Editing a minibinder against a bacterial GGDEF domain protein

The target was a bacterial GGDEF domain-containing protein, possibly a single domain of it.

Target sequence: MDAETGLGNYRQLNEILRREIARSLRYGNGNALAVFDVRVAGFRPTGERPDPPSPAQFVADVLLREAREADVVCRLDLTHFVVLLLEAGLDGSEQFIHRVRTAISHAPYSRNTNGSGIYARTWAGCVGWRPGLATPAVYLDAAMEALERTRAGYFTRESLFEEPVPSPNA

Starting minibinder, 66 residues: GEITDDMIRIAIDMLRDKVTKAKVKVDNGTIYYVRIEDGIIRFYSDKELKNLVSEIPKEDIYFIND

Modelled complex:
């Protein structure tokens, strides 16, 4: 288990995935694998060197709250968390990711001494299991590839704006 | 001007995503027109960029690469 959060570690994830892939191949059970990349950012106007607390327990608490009891929550490394969503369709997986990203990114997980927030920022990718994802490594790689495709950024769809050329006012 | 949590989040997201121009609506309905120029993130209340609300120097935003 991960010592900081108590979540499952990479080895435990692999053991669980191997069993669930076998069950899916035999019985047709559905599942999806969601991967979250979590990074820390904040505001420090006084020139102080930042030393924020780890976001890991905060992220673990969000994931455990939003996941269902049967779902599996693991931490793979310093920045990556994974959730195996059992019996999840595309819509359910997208709703889960939206709830988690909103909860992690919108509220600060800590504050600096001057009161300014310290934030965890996250990207997420998700892939539904299919028979070609026949091993834990292949399934996890597919989820990581989905994560990389979502790094197009928070602002690409809503925020780019060209300043209008001012009209000459006579 | 006052630097709010919303402005800090916007600045973080713009810097991370390498966006220098944005129109952002925050939860209370306020709209910011935001520009990053010469290492400064400026928040305007109008599309014509006439009414500066606040600014944040880029170096006041930090990222932990872990």
């Amino acid at each position: 288990m991960d010592a900081e959060t108590g979540l499952g570690n990479y080895r435990q994830l692999n053991e669980i995935l191997r069993r669930e892939i076998a069950r899916s191949l035999r019985y047709g059970n559905g599942n999806a694998l969601a991967v979250f990349d979590v990074r820390v950012a904040g505001f420090r106007p006084t020139g102080e060197r930042p030393d924020p607390p780890s976001p890991a327990q905060f992220v673990a608490d969000v994931l455990l709250r939003e996941a269902r009891e049967a779902d599996v929550v693991c931490r793979l490394d310093l920045t990556h968390f994974v959730v195996l969503l059992l019996e999840a369709g595309l819509d359910g997986s997208e709703q889960f990711i939206h709830r988690v990203r909103t909860a992690i990114s919108h509220a600060p997980y800590s504050r600096n001494t001057n009161g300014s927030g310290i934030y965890a920022r996250t990207w997420a990718g998700c892939v539904g299991w299919r028979p070609g994802l026949a091993t834990p490594a292949v399934y996890l790689d597919a989820a990581m590839e989905a994560l990389e495709r979502t790094r197009a950024g928070y602002f690409t769809r809503e925020s780019l704006f060209e300043e209008p050329v001012p009209s000459p006012n006579a | 001007g006052e630097i709010t949590d919303d402005m800090i989040r916007i600045a973080i997201d713009m810097l991370r995503d390498k966006v220098t121009k944005a129109k952002v609506k925050v939860d209370n309905g306020t709209i910011y027109y935001v520009r990053i120029e010469d290492g400064i993130i400026r928040f305007y209340s109008d599309k014509e960029l006439k009414n500066l609300v606040s600014e944040i120097p880029k170096e006041d935003i930090y990222f932990i690469n872990d």

The site ran from a strand edge and loop at target Val40 to Arg44, across Tyr119, Arg121 and Trp123, to Phe155. The binder laid its helix over this surface and paired its last strand with the exposed edge. All structures and binding outcomes here were predicted by computation, not measured.

Each round edited the baseline, the best design so far. Edited residues are always the binder's, and the partners they touch are the target's.

1. The first round made M14S+R35S+L49F. Met14, in the helix, rested on target Phe155, Arg35 grazed Phe161, and Leu49 had no steady partner. Predicted affinity decreased relative to the baseline. None of the new residues held a contact, and binder Asp13 and Val24 also left Phe155, suggesting that the packing around this ring had loosened.

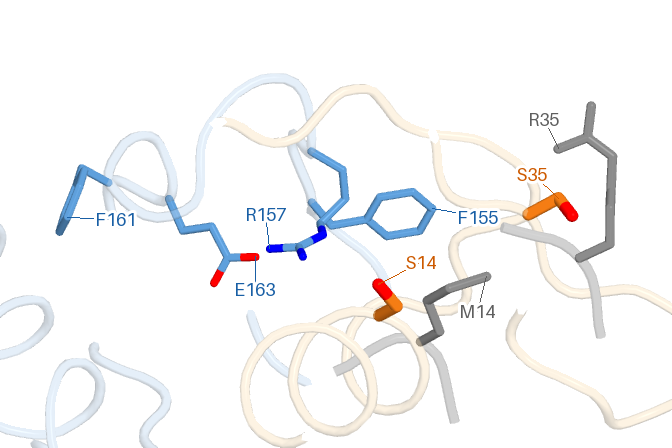
R35S and M14S, with old side chains in gray and new ones in orange, beside target Phe155, Arg157 and Phe161 in blue. Here and below, any dashes link polar atoms that lie close in one sampled model; the text goes by what most predictions agree on, which may be fewer bonds.

2. R9L+I12M+D13Q changed the helix face. Arg9 had hydrogen-bonded to the backbone of target His106, Ile12 lay against Ala41, Tyr119 and Arg121, and Asp13 formed a salt bridge with Arg121. The variant was predicted to underperform the baseline by a wide margin. No reliable pose emerged, so the loss of polar anchors was only a plausible explanation.

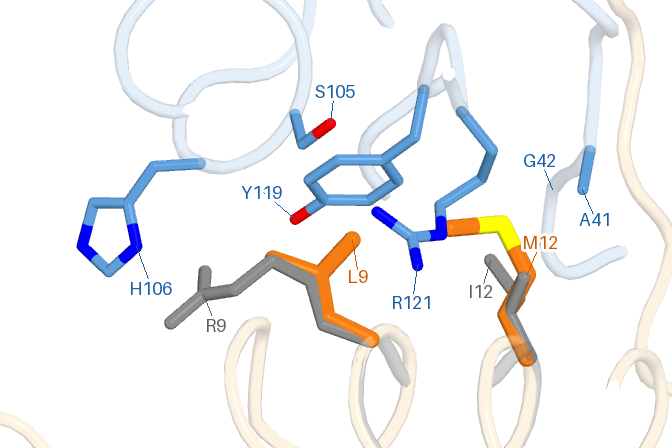
R9L and I12M, with the variant laid onto the earlier pose, near target Ala41, His106, Tyr119 and Arg121.

3. R16Y replaced a helix arginine that touched target Trp123 and sat near the positive Arg121. The R16Y form was predicted to grip more tightly and became the baseline. In a shifted pose, Tyr16 lay against target Asp37 and Arg39 and hydrogen-bonded to Asp37. A neutral ring probably suited this arginine-rich patch by relieving repulsion while supplying packing surface.

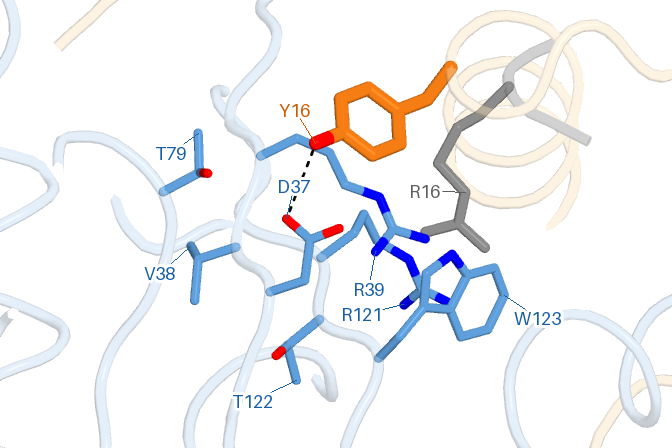
R16Y among target Asp37, Arg39, Arg121 and Trp123.

4. In A22L+D60I, Ala22 in the first strand had no steady partner, while the loop residue Asp60 touched target Phe43 and held Arg44 by a backbone hydrogen bond and a salt bridge. Computed affinity fell below the baseline's. Leu22 reached Phe155 and Ser159, and Ile60 kept the backbone bond but lost the charge pair. Either added bulk or the missing charge could have been responsible.

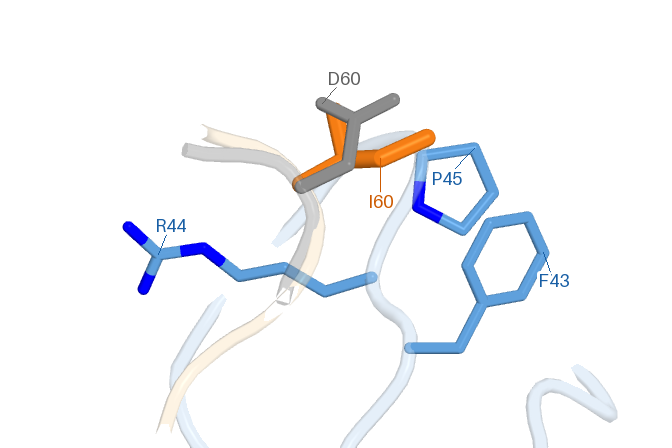
D60I beside target Phe43, Arg44 and Pro45.

5. Y16F removed the hydroxyl from the tyrosine that bonded to target Asp37. In the prediction, the binder performed like the baseline, and Tyr16 was retained. The pose moved, placing Phe16 against target Arg39, Arg121, Thr122 and Trp123. The hydrogen bond therefore seemed dispensable when an uncharged aromatic ring remained.

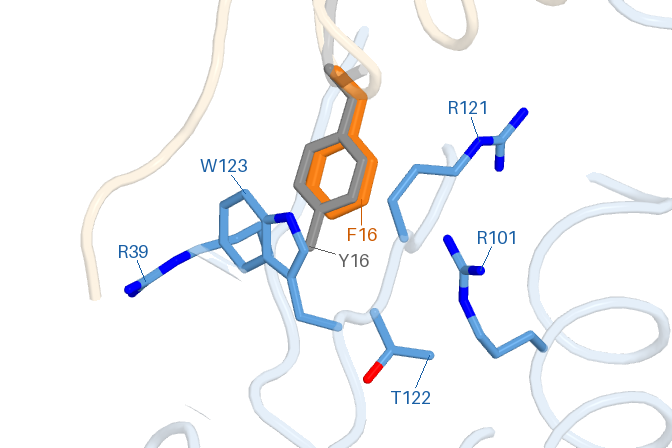
Y16F, with the old binder laid onto the new pose, near target Arg39, Arg121, Thr122 and Trp123.

6. R9K+I64F altered Arg9, which bonded to the backbone of target Ser105 and His106, and Ile64, which met Val40 through both backbone and side chain. Predicted affinity was maintained, and the baseline stood. Lys9 kept the His106 bond, while Phe64 held Val40 and added Ala41, Pro52 and Ile118. Both apparently preserved the essential interactions.

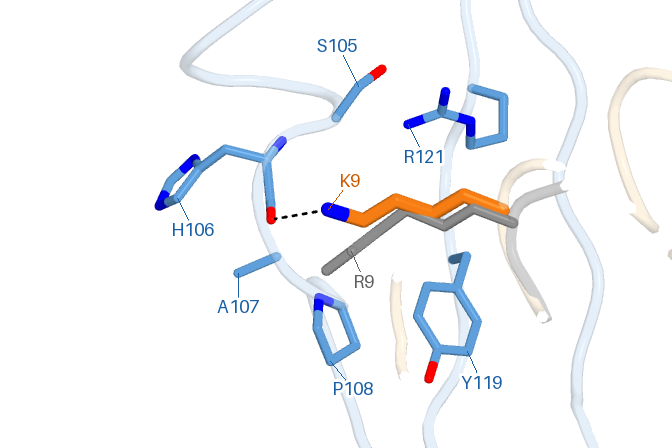
R9K near target Ser105, His106, Tyr119 and Arg121.

7. K23Y+Y33F+I64V changed two strand residues, Lys23 at the fringe of target Glu158, Phe161 and Glu162 and Tyr33 without a steady partner, along with Ile64 on Val40. The variant was computed to match the baseline and was not kept. Tyr23 and Phe33 stayed peripheral, and Val64 retained both Val40 interactions, so a smaller branched side chain seemed sufficient.

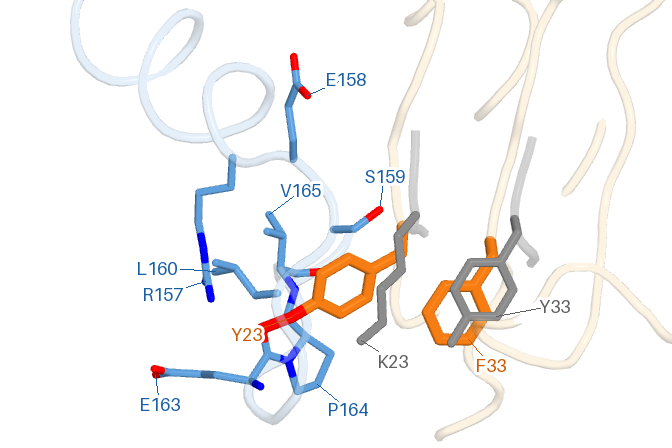
K23Y and Y33F with target Arg157, Glu158, Ser159 and Leu160.

8. A22L was next tried alone, enlarging an alanine that had no lasting target contact. This form was predicted to grip less tightly than the baseline. Leu22 only brushed target Phe161, the pose shifted, and binder Asp5 and Ile8 lost Tyr119. Bulk here probably disturbed the seating of the helix.

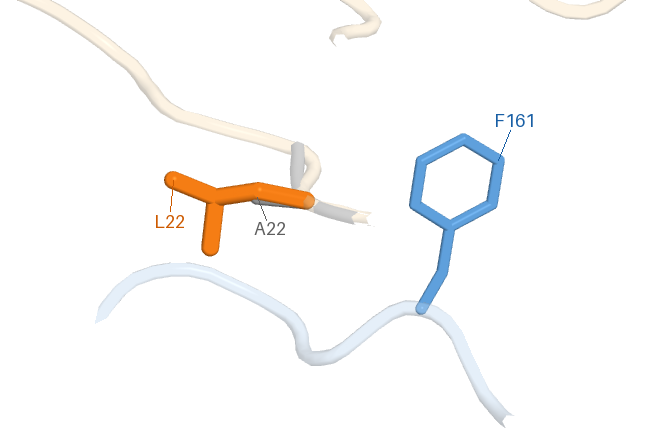
A22L, with the old binder laid onto the new pose, beside target Phe161.

9. D5E+I12L+I64M involved Asp5, which engaged target Arg111 and Tyr119, Ile12 on Ala41, Tyr119 and Arg121, and Ile64 on Val40. Predicted affinity dropped sharply against the baseline. The new residues kept those partners, but the pose shifted, breaking the bond from binder Arg9 to His106 and the salt bridge from binder Asp60 to Arg44. Chemically mild edits may together have spoiled the fit.

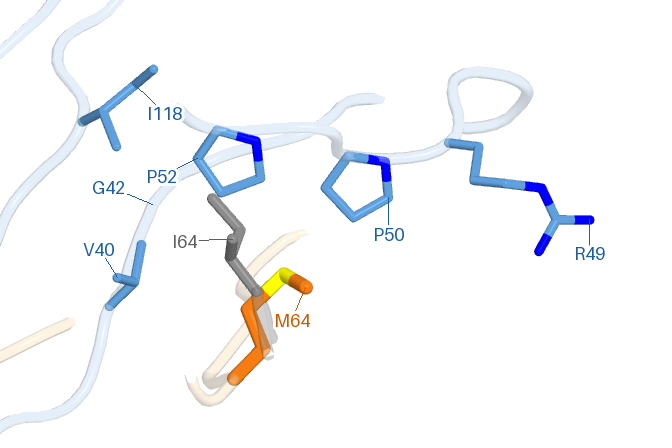
I64M near target Val40, Pro50 and Pro52.

10. In I8V+K23R+E37K, helix residue Ile8 lay against target Phe43 and Tyr119, Lys23 skimmed Glu158, Phe161 and Glu162, and Glu37 had no steady partner. The binder was predicted to outperform the baseline, and all three edits were carried forward. Val8 kept both rings, Arg23 stayed marginal, and Lys37 remained free. Elsewhere, binder Val24, Phe63 and Ile64 gained target Tyr154, Arg39 and Ile118, respectively. The contacts did not single out a responsible edit.

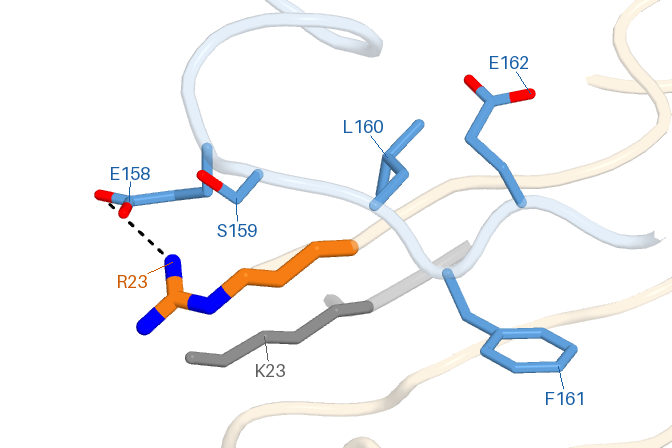
K23R near target Glu158, Leu160, Phe161 and Glu162.

11. V24A+K47Y+D60N changed Val24 on target Tyr154, the unengaged loop residue Lys47, and Asp60, the charge partner of Arg44. The modelled grip was far weaker than the baseline's. Ala24 lost its contact, Tyr47 found Phe161, and Asn60 made hydrogen bonds but no salt bridge. Binder Asp5 and Val8 left Tyr119 as the pose moved, perhaps because two supports had weakened at once.

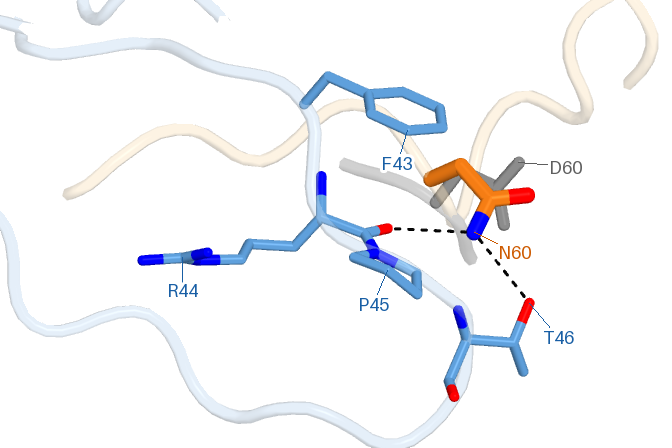
D60N beside target Phe43, Arg44, Pro45 and Thr46.

12. A22W replaced an alanine that by now rested on target Phe155. The variant was predicted to underperform the baseline. Trp22 merely grazed Phe161, while binder Met14 lost Phe155 and binder Tyr16 lost its bond to Asp37. As with leucine, a larger side chain appeared to prevent close seating.

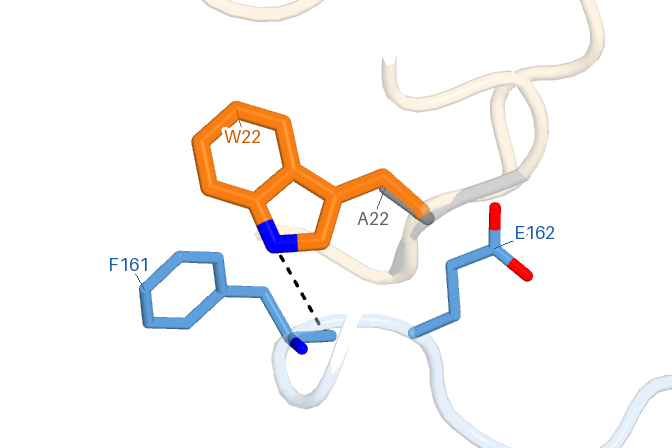
A22W, with the old binder laid onto the new pose, near target Phe161 and Glu162.

13. I64M alone changed the residue lying against target Val40 and Ile118. This form was predicted to grip far less tightly than the baseline. Met64 kept the backbone bond but turned to Pro50 and Pro52, and in the shifted pose binder Asp5 and Val8 lost Tyr119. Since variants carrying valine or phenylalanine had been tolerated, methionine's flexible, unbranched shape was a likelier cause than size.

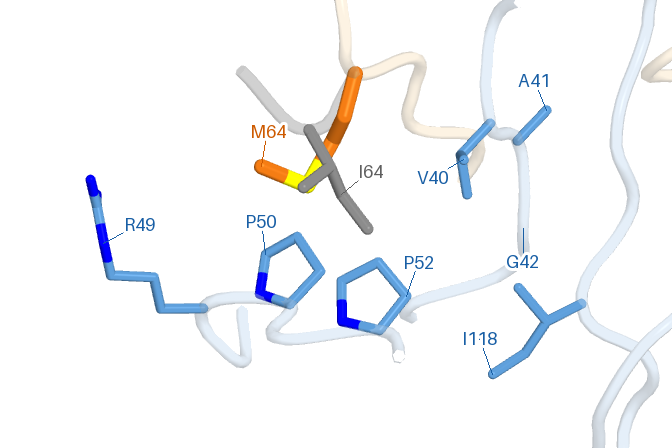
I64M among target Val40, Pro50, Pro52 and Ile118.

14. L49R+Y62W altered Leu49, now touching target Phe161, and Tyr62 in the last strand, which paired with the Gly42 backbone, touched Pro45 and hydrogen-bonded to Arg49. Computed affinity decreased greatly from the baseline. The new arginine held no contact. Trp62 touched many residues, yet the pose moved and binder Asp13 lost its salt bridge to Arg39. The larger ring may have displaced the binder, though its effect was not isolated.

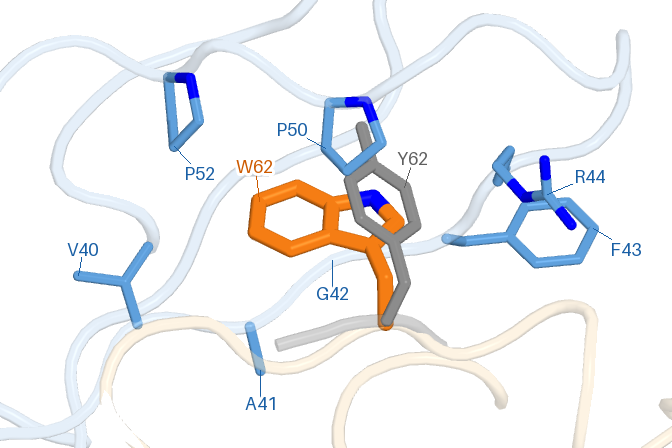
Y62W against target Val40, Gly42, Phe43, Arg44 and Pro50.

15. M14D+F63E put acids in place of Met14, on target Phe155, and Phe63, on Arg39 and Ala41. The binder was predicted to fall far short of the baseline. The pose shifted, with Asp14 making no steady contact and Glu63 scarcely reaching the target despite the nearby positive Arg39. One or both positions probably needed nonpolar surface.

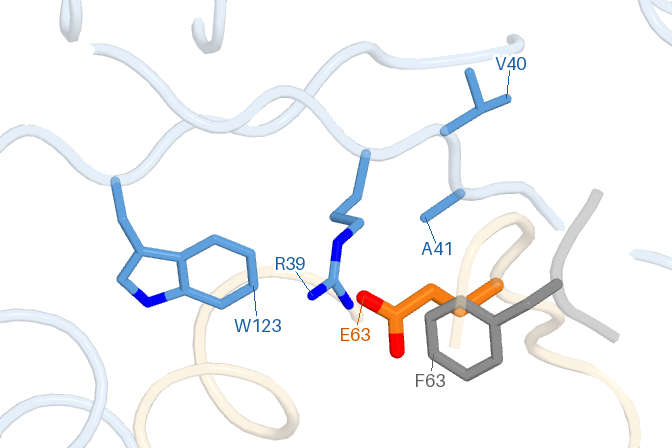
F63E near target Arg39, Val40, Ala41 and Trp123.

16. L49I+Y62L+I64Y changed Leu49 on target Phe161, Tyr62 on Gly42, Pro45 and Arg49, and Ile64 on Val40 and Ile118. The expected grip was much looser than the baseline's. Ile49 lost contact, Leu62 leaned on Arg44, and Tyr64 touched Val40, Ala41 and Pro52. Both backbone bonds survived a shift in pose, suggesting that strand pairing could not compensate for poorer side-chain fit.

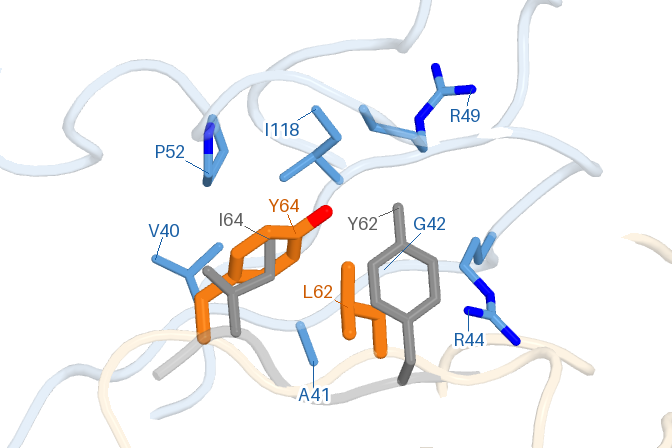
I64Y and Y62L near target Val40, Gly42, Arg44 and Pro52.

17. In K21R+D66L, Lys21 touched target Phe161, and the terminal Asp66 bonded to the Ala56 backbone while lying near the negative target Glu4. Predicted affinity increased, and this variant became the baseline. Arg21 made only glancing contacts, whereas Leu66 settled against Val38, Arg39, Val40 and Phe81. Exchanging repulsion for hydrophobic packing was the likely benefit, although neither edit was tried alone.

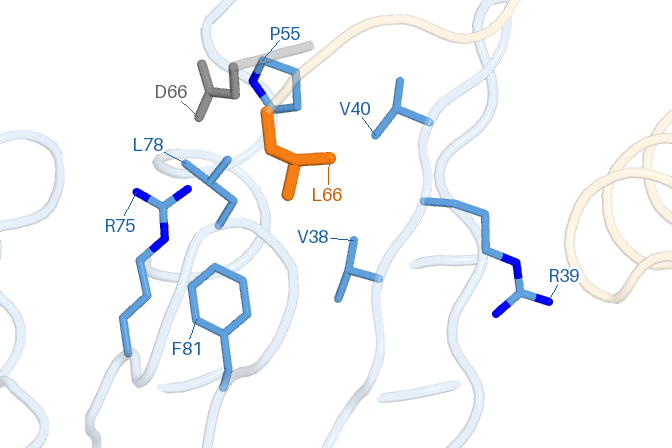
D66L among target Val38, Arg39, Val40 and Phe81.

18. Y16I+Y62F+L66D changed Tyr16, bonded to target Asp37, Tyr62, now bonded to Asn112, and Leu66 in the patch around Phe81. The variant was predicted to underperform the baseline and was set aside. Ile16 touched Arg39 and Trp123, and Phe62 kept its backbone pairing, but both side-chain hydrogen bonds were gone and Asp66 only brushed Leu78. Lost terminal packing plausibly contributed.

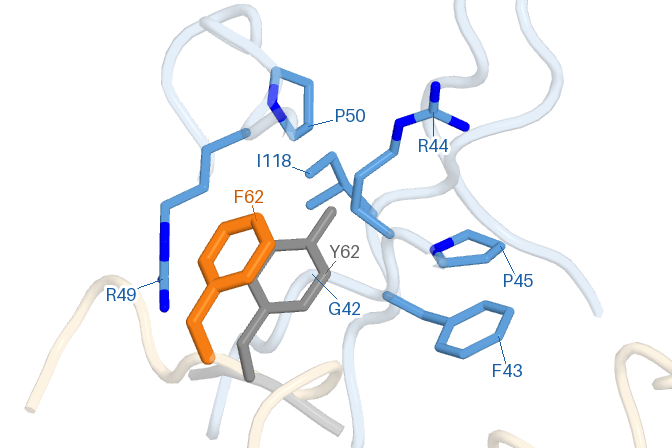
Y62F beside target Gly42, Arg44, Arg49 and Pro50.

The best design came from round 17 and carried I8V+R16Y+K21R+K23R+E37K+D66L. It was predicted to bind far better than the start, with a confidently modelled interface.

Final sequence: GEITDDMVRIAIDMLYDKVTRARVKVDNGTIYYVRIKDGIIRFYSDKELKNLVSEIPKEDIYFINL

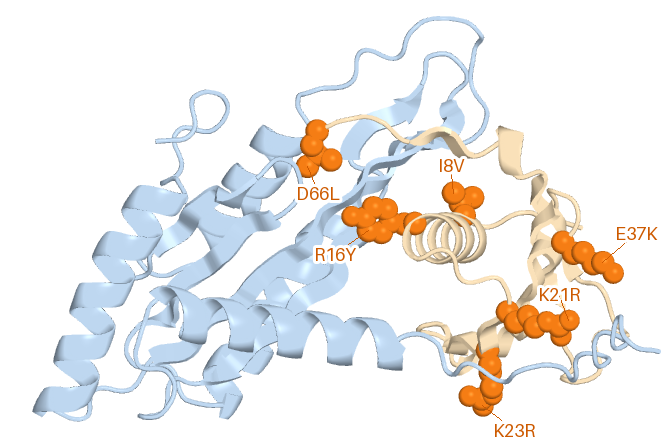
The final complex, with the target in pale blue, the binder in pale orange and side chains that differ from the start as orange spheres.

The predictions favored a helix with nonpolar residues at binder positions 8 and 12, covering target Ala41, Phe43 and Tyr119, and a neutral aromatic ring at 16. Acids at 13 and 17 complemented target Arg39, Arg121 and Arg151, while binder Asp5 bonded to Tyr119 and position 9 accepted arginine or lysine. Around target Phe155, the preferred arrangement was binder Met14 and Val24 with a small alanine at 22.

Along the target's strand edge, the predictions favored backbone pairing supported by binder Asp60, Tyr62 and Phe63, with isoleucine, valine or phenylalanine at 64 and leucine at 66. They argued most directly against arginine at 16, bulk at 22 and methionine at 64. With less certainty, because the edits came in combination, they also disfavored acids at 14, 63 and 66, loss of the charge at 60, and tryptophan or leucine at 62.